How does a small helical protein grip a row of β-strands where greasy and charged side chains sit side by side? On this target, a bacterial SgcJ/EcaC family oxidoreductase, F122, V124 and L146 offer a nonpolar surface flanked by acidic D115 and basic R144. Covering one kind of chemistry means accommodating the other.

Target sequence: MRHTDRIATGILASLLFIPGAVSGQAGMYGKEKDKLSRQAQMYEIAVRQGVNATLTEWREAWERDDAEALSRLYLEDATLYTETATIQGRDAIAEYFRRVLPLRSGRRSLPVSFDASGVLAFQVEETTVEFAEGEGRPRIRTQRELLVLRQQWDERWLIQSQHTTGIEDEAAR

Starting binder, 67 residues: MTLEEFIREVRAILRDPRSTPERASSVVDAYLRAKREGLIDDPEVRAIVFLVVIEAFKRLGEEAARR

In silico complex, binder last:
């Protein structure tokens, strides 16, 4: 069990249920935001490179139908939220991918937003997945995804949670 | 948007009786709006926003696991 995860969880719970507790802190730190350092810019570049390496592995595993490789890019206790289910844990995520990969016929992603803070990174993408469902036209699912990634002690970035929601379910174009 | 408003919105989303996926989507919407309105330009505020979003996801996942 990781001590830092337990401590951070307890602090977060308090923040959600104590109204106004953070307003003074935000005001104090607002004075310093104009003093962003070149170190902060270098940090952002390094995080983007590390996260991009993980997402490249993800796309390669997806392309070769490798559900086990996909699942290894998630933390052991990661959560995947889909439109229809909440999938908890790496093993369940692997099973989800085993079910989905045979059904899809294409995927495209466009990055929307990237932000990093410490060992955490948030990546938002808009993703179109095509499914071949036995008719002449594929079904197209357009999704918005938020990926929360966490840097590990060996400096790799793994997915801690992923939210996949449908923006629109459409018949084939 | 202020940090207080963001936290209040996330709290309201978590209390809404909508489905877990719908509430999770609303948390993402709140985060993207906070970013668009410049709330997370301040790195100290960004850290807090990240922690709030992560806690919200954790609570939604725990609710789903009870089923």
């Amino acid at each position: 069990m990781r001590h830092t995860d337990r401590i951070a969880t307890g602090i977060l719970a308090s923040l959600l249920f104590i109204p106004g507790a953070v307003s003074g802190q935000a005001g104090m730190y607002g004075k310093e935001k104009d003093k962003l350092s070149r170190q902060a810019q270098m940090y952002e570049i390094a995080v983007r490179q590390g996260v991009n390496a993980t997402l490249t592995e993800w796309r390669e595993a997806w392309e070769r139908d490798d559900a086990e490789a996909l699942s290894r890019l998630y933390l052991e206790d990661a959560t995947l939220y889909t439109e229809t289910a909440t999938i908890q844990g790496r093993d369940a995520i692997a099973e989800y991918f085993r079910r989905v990969l045979p059904l899809r016929s294409g995927r495209r992603s466009l990055p929307v937003s990237f932000d990093a803070s410490g060992v955490l990174a948030f990546q938002v993408e808009e993703t179109t997945v095509e499914f071949a469902e036995g008719e002449g036209r594929p079904r197209i699912r357009t999704q918005r995804e938020l990926l929360v990634l966490r840097q590990q002690w060996d400096e790799r970035w793994l997915i801690q949670s992923q939210h996949t929601t449908g923006i629109e379910d459409e018949a084939a174009r | 948007m202020t940090l207080e408003e963001f936290i209040r919105e996330v709290r309201a989303i978590l209390r809404d009786p909508r489905s877990t996926p719908e509430r999770a989507s609303s948390v993402v919407d709140a985060y993207l709006r906070a970013k668009r309105e410049g709330l997370i330009d301040d790195p100290e505020v960004r850290a807090i926003v990240f922690l709030v979003v992560i806690e919200a996801f954790k609570r939604l996942g725990e609710e789903a696991a009870r089923r």

Every structure and outcome here comes from computational prediction, not measurement. The binder lays its second and third helices across the strands, and each variant is built on, and compared with, the current lead.

We begin with F57V/K58E in helix 3. Binder F57 rests against target Y81, L146 and H163, while K58 grazes Y81. For this binder, the pair is predicted to help binding. V57 packs only on H163, but helix 2 gains hydrogen bonds from S25 to target R144. A smaller side chain may let the helices settle better, though either edit could be responsible. This becomes the current lead.

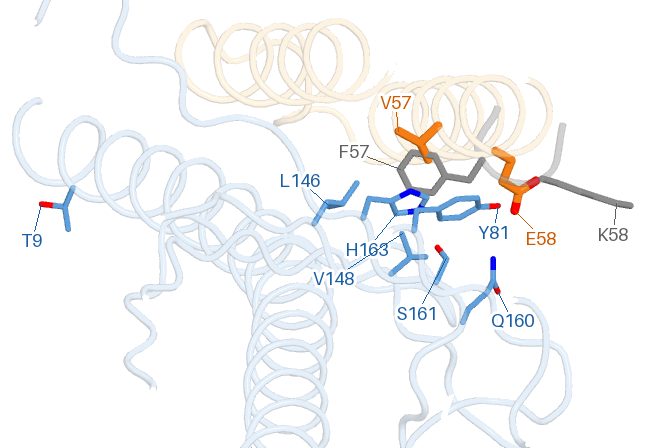
F57V/K58E near target Y81, L146 and H163, with old side chains gray, new ones orange and target residues blue. Each close-up shows one of several predicted models, with close polar atoms joined by dashes; only those that persist from model to model count as bonds in the text.

E22S/A24E/K35W changes helix 2. E22 has no steady partner, A24 brushes target T165, and K35 hydrogen-bonds to target S113 and the F114 backbone while salt-bridging to D115. Introduced into the binder, these edits give a severely compromised predicted affinity. No reliable pose emerges, plausibly because tryptophan cannot replace lysine's polar network.

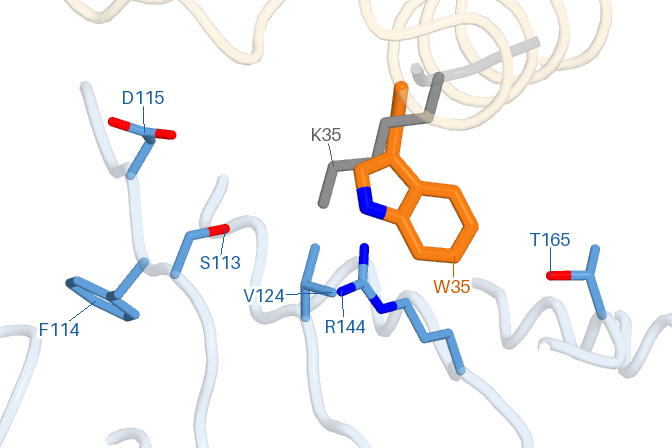
K35W beside target S113, F114 and D115.

I48R/V49G alters two helix 3 residues with no steady hold on the target. The variant is predicted to be a far worse binder than the current lead. Neither new residue makes a steady contact, yet the binder shifts and its V28 leaves target V124 and R144. Glycine and a new charge may unsettle the binder's own fold.

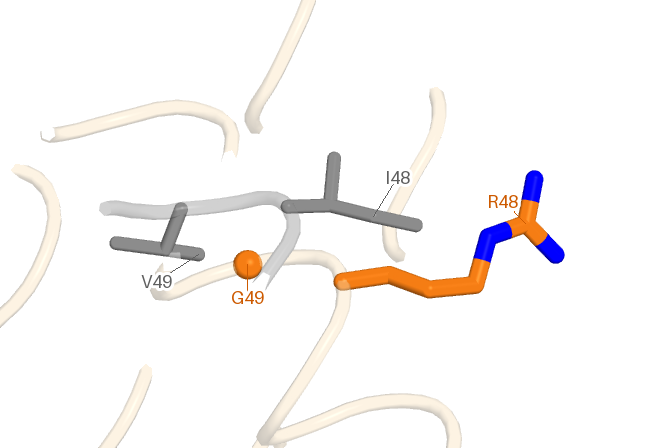
I48R/V49G, with no target residue close enough to draw.

In L32R/V57F/A65L, binder L32 starts on target V112, V57 on H163, and A65 at the edge of T86. Should these edits be adopted, the target is expected to be held much more weakly. R32 only skims target S113, F57 meets L146 and V148, and L65 finds Q88. The pose moves, perhaps to make room for the ring.

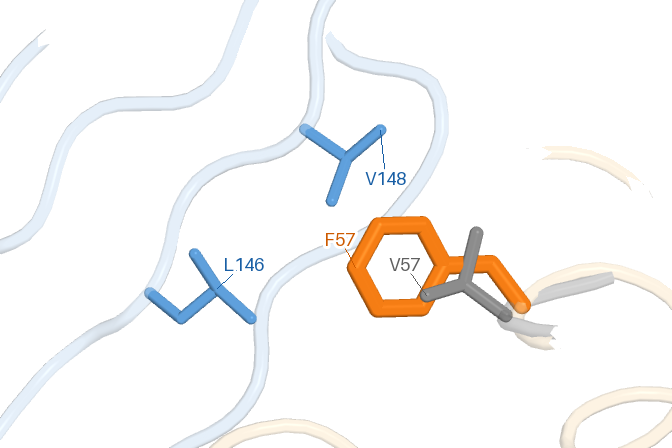
V57F against target L146 and V148, with the old binder laid onto the new pose.

V28I/I54V adds a carbon at one position and removes one at another. Binder V28 lies on target V124, R144 and L146, and I54 on F122 and V148. Put simply, the model has this binder sticking less tightly. The pose shifts but both residues keep their partners, so the contacts do not explain the loss.

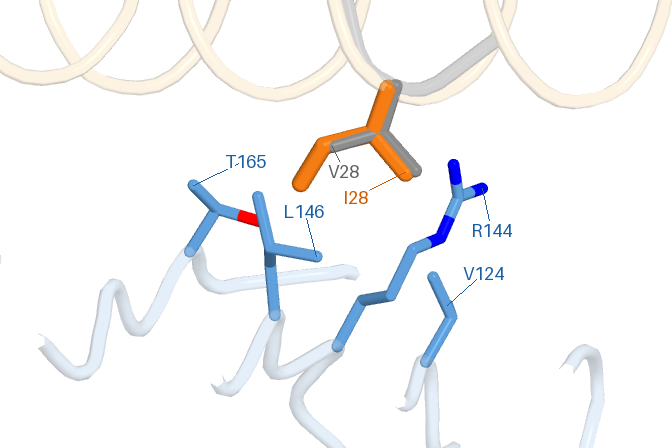
V28I among target V124, R144 and L146, with the old binder laid onto the new pose.

R46E/F50V/V57R runs along helix 3. R46 pairs with target E44 and the A116 backbone, F50 covers D115 through S117 and L120 through F122, and V57 touches H163. Modeled together, the edits appear to impair binding badly. The model finds no convincing arrangement. Valine probably cannot fill the ring's footprint, and glutamate would face an acid.

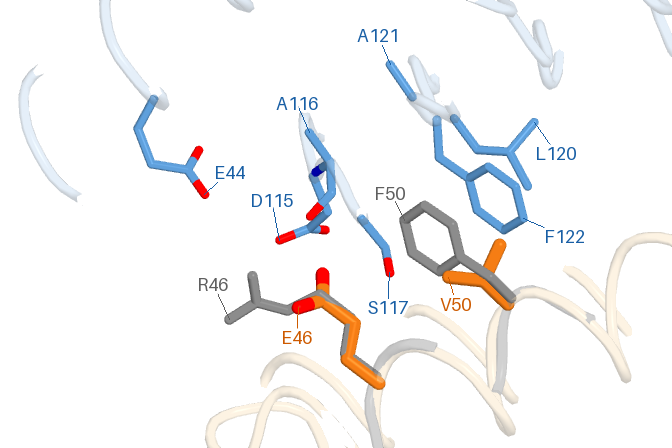
F50V and R46E near target E44, D115 and F122, with the variant laid onto the earlier design's pose.

S25Y/D29W/I40N replaces both binder residues that bond to target R144, along with loop residue I40, which grazes D115. For this binder, the set is predicted to hinder binding greatly. Y25 leans on R144, W29 finds no steady partner, and the binder moves. Aromatic bulk seems a poor substitute for hydrogen bonds and a salt bridge.

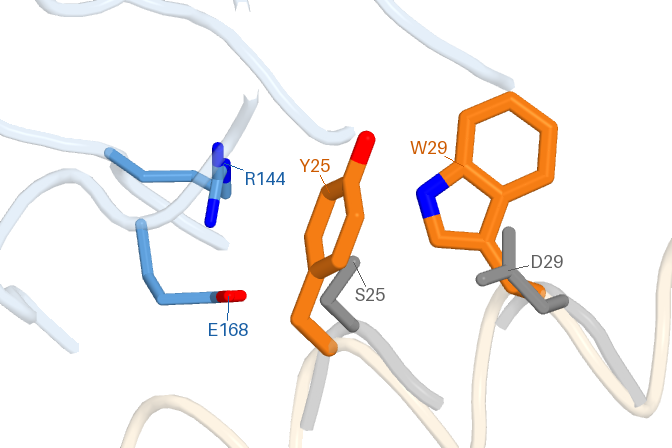
S25Y/D29W near target R144 and E168, with the old binder laid onto the new pose.

V28P/K35E/A65M revisits the valine on target V124 and L146, the lysine on D115 and the alanine near T86. With these edits introduced, computed affinity falls steeply. P28 still packs and M65 reaches target Y81, but E35 loses lysine's contacts. Proline may distort helix 2, and D115 would likely repel glutamate.

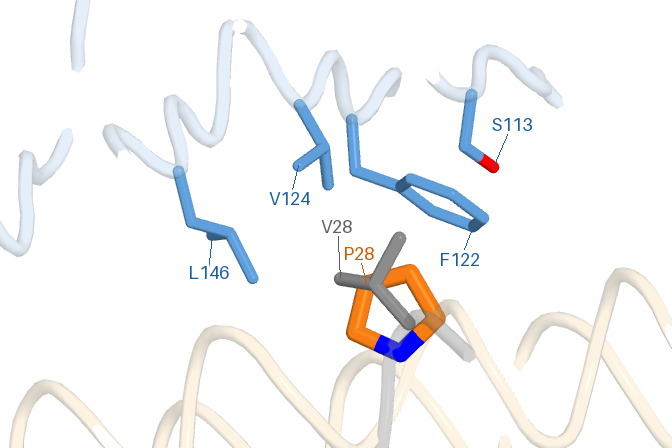
V28P near target F122, V124 and L146, with the old binder laid onto the new pose.

A24I/L32P/A47M replaces two alanines that skim target T165 and S117, plus the leucine on V112. The variant comes out as a much worse predicted binder. I24 gains target H163 and M47 gains L15, but binder S25 loses its bonds to R144 as the pose shifts. A mid-helix proline is again a suspect.

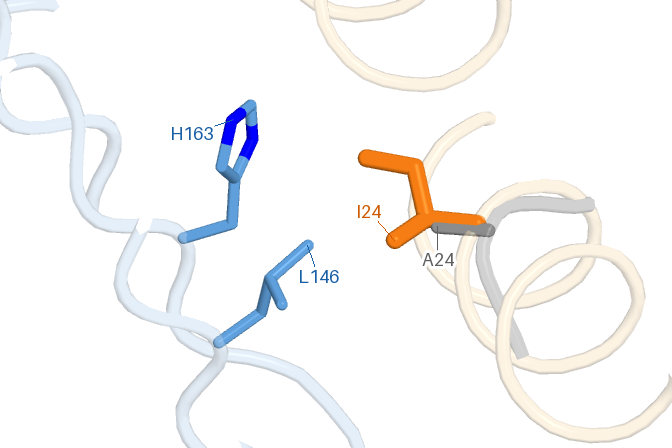
A24I near target L146 and H163, with the old binder laid onto the new pose.

V28T/R46E/E58R changes the valine on target V124, R144 and L146, the arginine paired with E44, and the glutamate brushing Y81, Q160 and H163. If they are adopted, the modeled grip is far weaker. T28 keeps only L146, R58 has no steady partner, and E46 sits near target D115, where like charges probably repel.

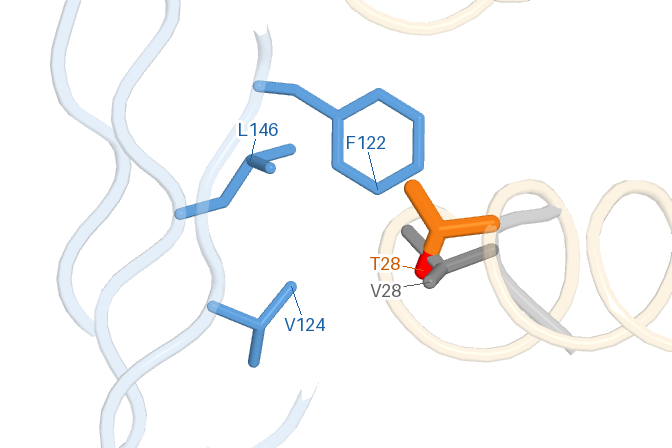
V28T near target F122, V124 and L146, with the old binder laid onto the new pose.

D29W/I40K/F50L swaps out the salt bridge to target R144, a light touch on D115 and the ring spanning D115 to F122. In short, the binder is predicted to stick far less tightly. It has no dependable pose. Leucine may be too small here, though the lost salt bridge could matter as much.

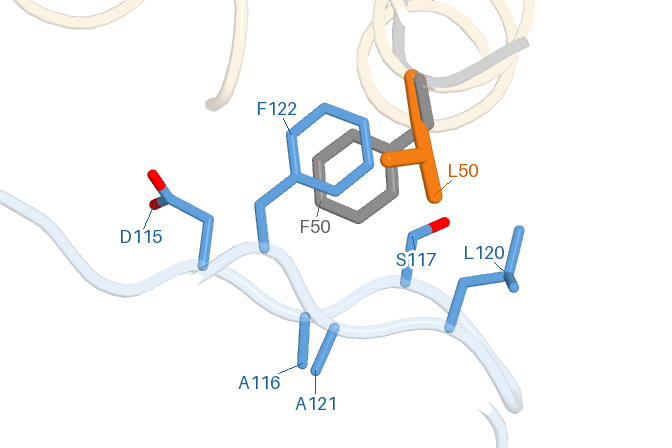
F50L near target D115, L120 and F122, with the variant laid onto the earlier design's pose.

K35I/A47S/E58K changes the lysine bonded to target S113, F114 and D115, and two residues lightly touching S117 and Y81. In the model, this appears to impair binding sharply. I35 merely grazes S113, S47 and K58 lack steady contacts, and binder Y31 loses its hydrogen bond to D115. Isoleucine presumably cannot serve this polar edge.

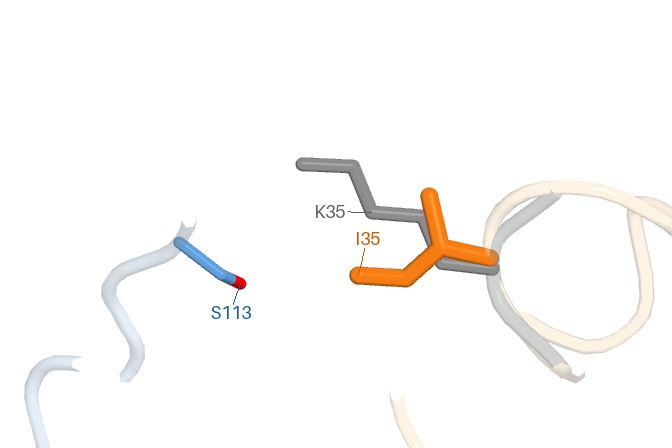
K35I beside target S113, with the old binder laid onto the new pose.

In V57F/G61A, binder V57 begins on target H163, and the G61 backbone bonds to T86. The pair is predicted to hinder binding substantially. F57 packs on target L146 and V148, A61 turns to Y81, and binder I54 loses V148. Added bulk may displace helix 3, consistent with the earlier variants at 57.

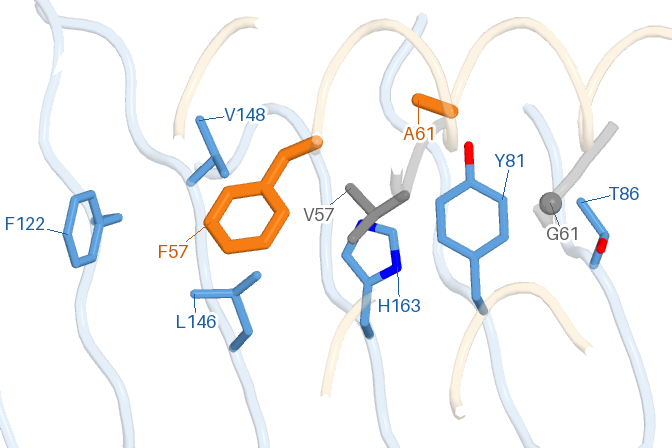
V57F/G61A near target Y81, T86, L146 and V148.

P21V/S25N/A65R edits the proline on target E83, the serine bonded to R144 and the alanine near T86. Introduced together, they give an improved predicted affinity. In a shifted pose, V21 packs on target Y81, T82, E83 and H163, and its backbone bonds to T165. N25 keeps a hydrogen bond to R144, and R65 makes one to Y81. Broader packing with polar pairing preserved may explain the gain. All three join the current lead.

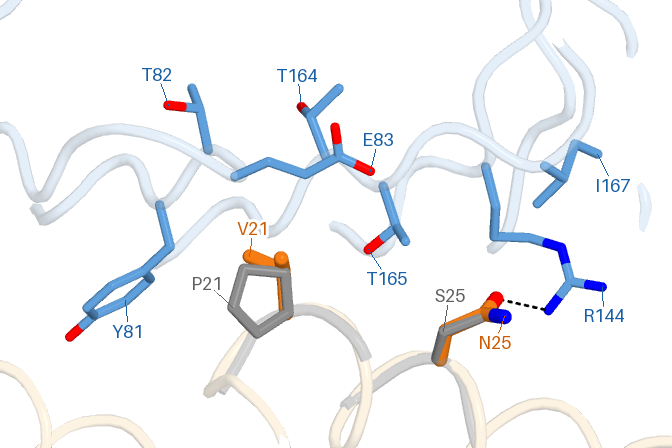
P21V/S25N near target Y81, E83, R144 and T165, with the old binder laid onto the new pose.

S19T/E22Q/L32E changes two binder residues without steady contacts and the leucine on target V112. The variant is predicted to bind about as well as the current lead, which stays. E32 hydrogen-bonds to target S113 while binder K35 gives up that bond, so gains and losses may cancel.

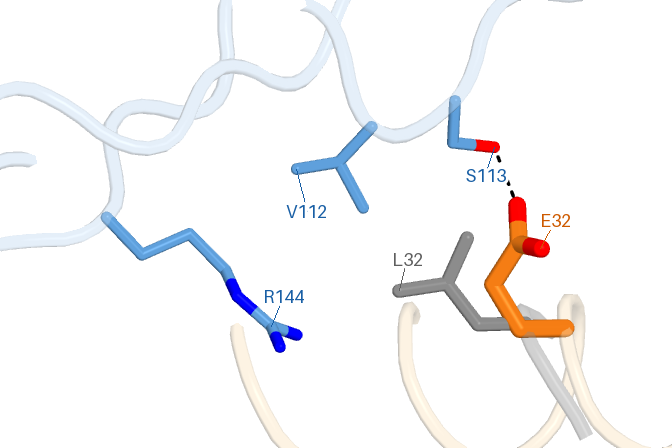
L32E near target V112, S113 and R144.

In S19T/T20V/L51H, binder S19 has no steady partner, T20 rests on target Y81, and L51 grazes I11. Should these be adopted, the target is expected to be held about equally tightly. V20 keeps Y81 and H51 hydrogen-bonds to target S117, apparently too little to displace the current lead.

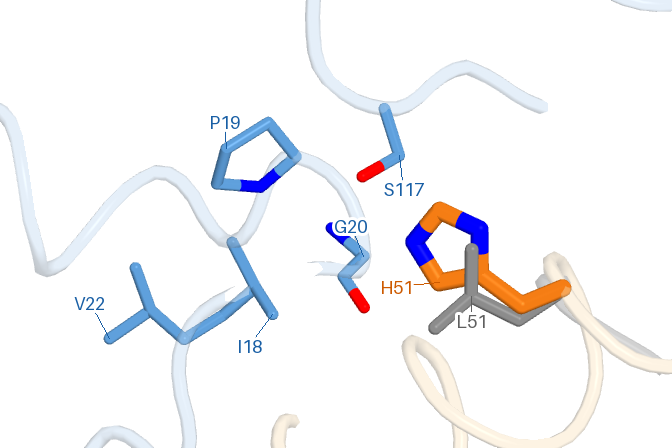
L51H near target I18, V22 and S117.

E22Q/L32E/L51H recombines edits to the unpartnered glutamate and the leucines at target V112 and I11. Put simply, it makes the binder stick more tightly in the model. Q22 packs on target E83, E32 bonds to S113, and H51 only brushes S117. Binder S19, unchanged this time, bonds to E83, and Y31 regains D115. Removing a charge near E83 may help, but each edit has also appeared in a neutral variant, so the credit goes to the combination.

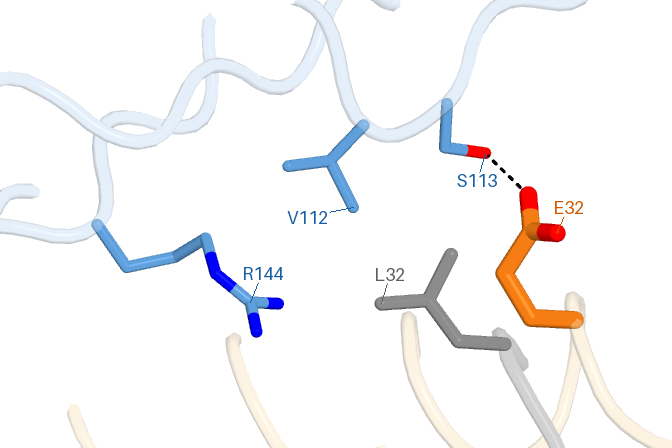
L32E beside target V112, S113 and R144.

That variant is the best overall, predicted to bind far better than the start and with a confidently modeled interface. It carries P21V/E22Q/S25N/L32E/L51H/F57V/K58E/A65R.

Final binder: MTLEEFIREVRAILRDPRSTVQRANSVVDAYERAKREGLIDDPEVRAIVFHVVIEAVERLGEEARRR

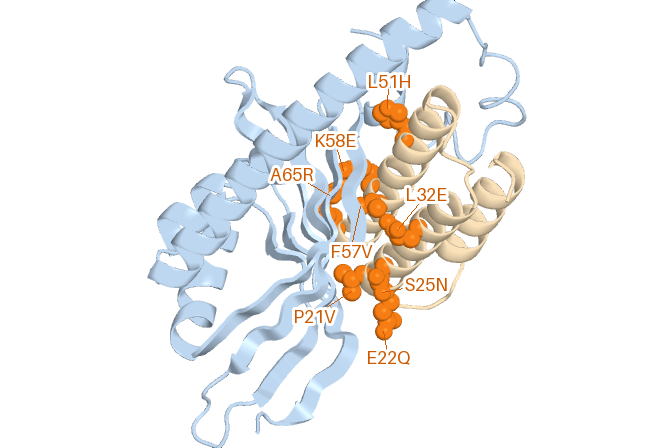
The final complex, with the target pale blue, the binder pale orange and side chains that differ from the start as orange spheres.

What does this target want? Since edits always came in groups, individual preferences remain inferences. The predictions favor a fitted nonpolar center: binder F50 across target D115 to F122, V28 on V124 and L146, I54 on V148, and a compact valine at 57. At one end, they favor V21 packed between target Y81 and T165, with neutral Q22 by E83 and R65 bonded to Y81.

Around that center, they favor matched polar groups: binder N25 and D29 for target R144, Y31 and R46 for D115, and E32 for S113. Lysine is worth keeping at 35, since every variant replacing it fares far worse. They disfavor acids at 35 or 46, aromatics at 25 or 29, a smaller residue at 50, added bulk at 57, and new prolines or glycines within the helices.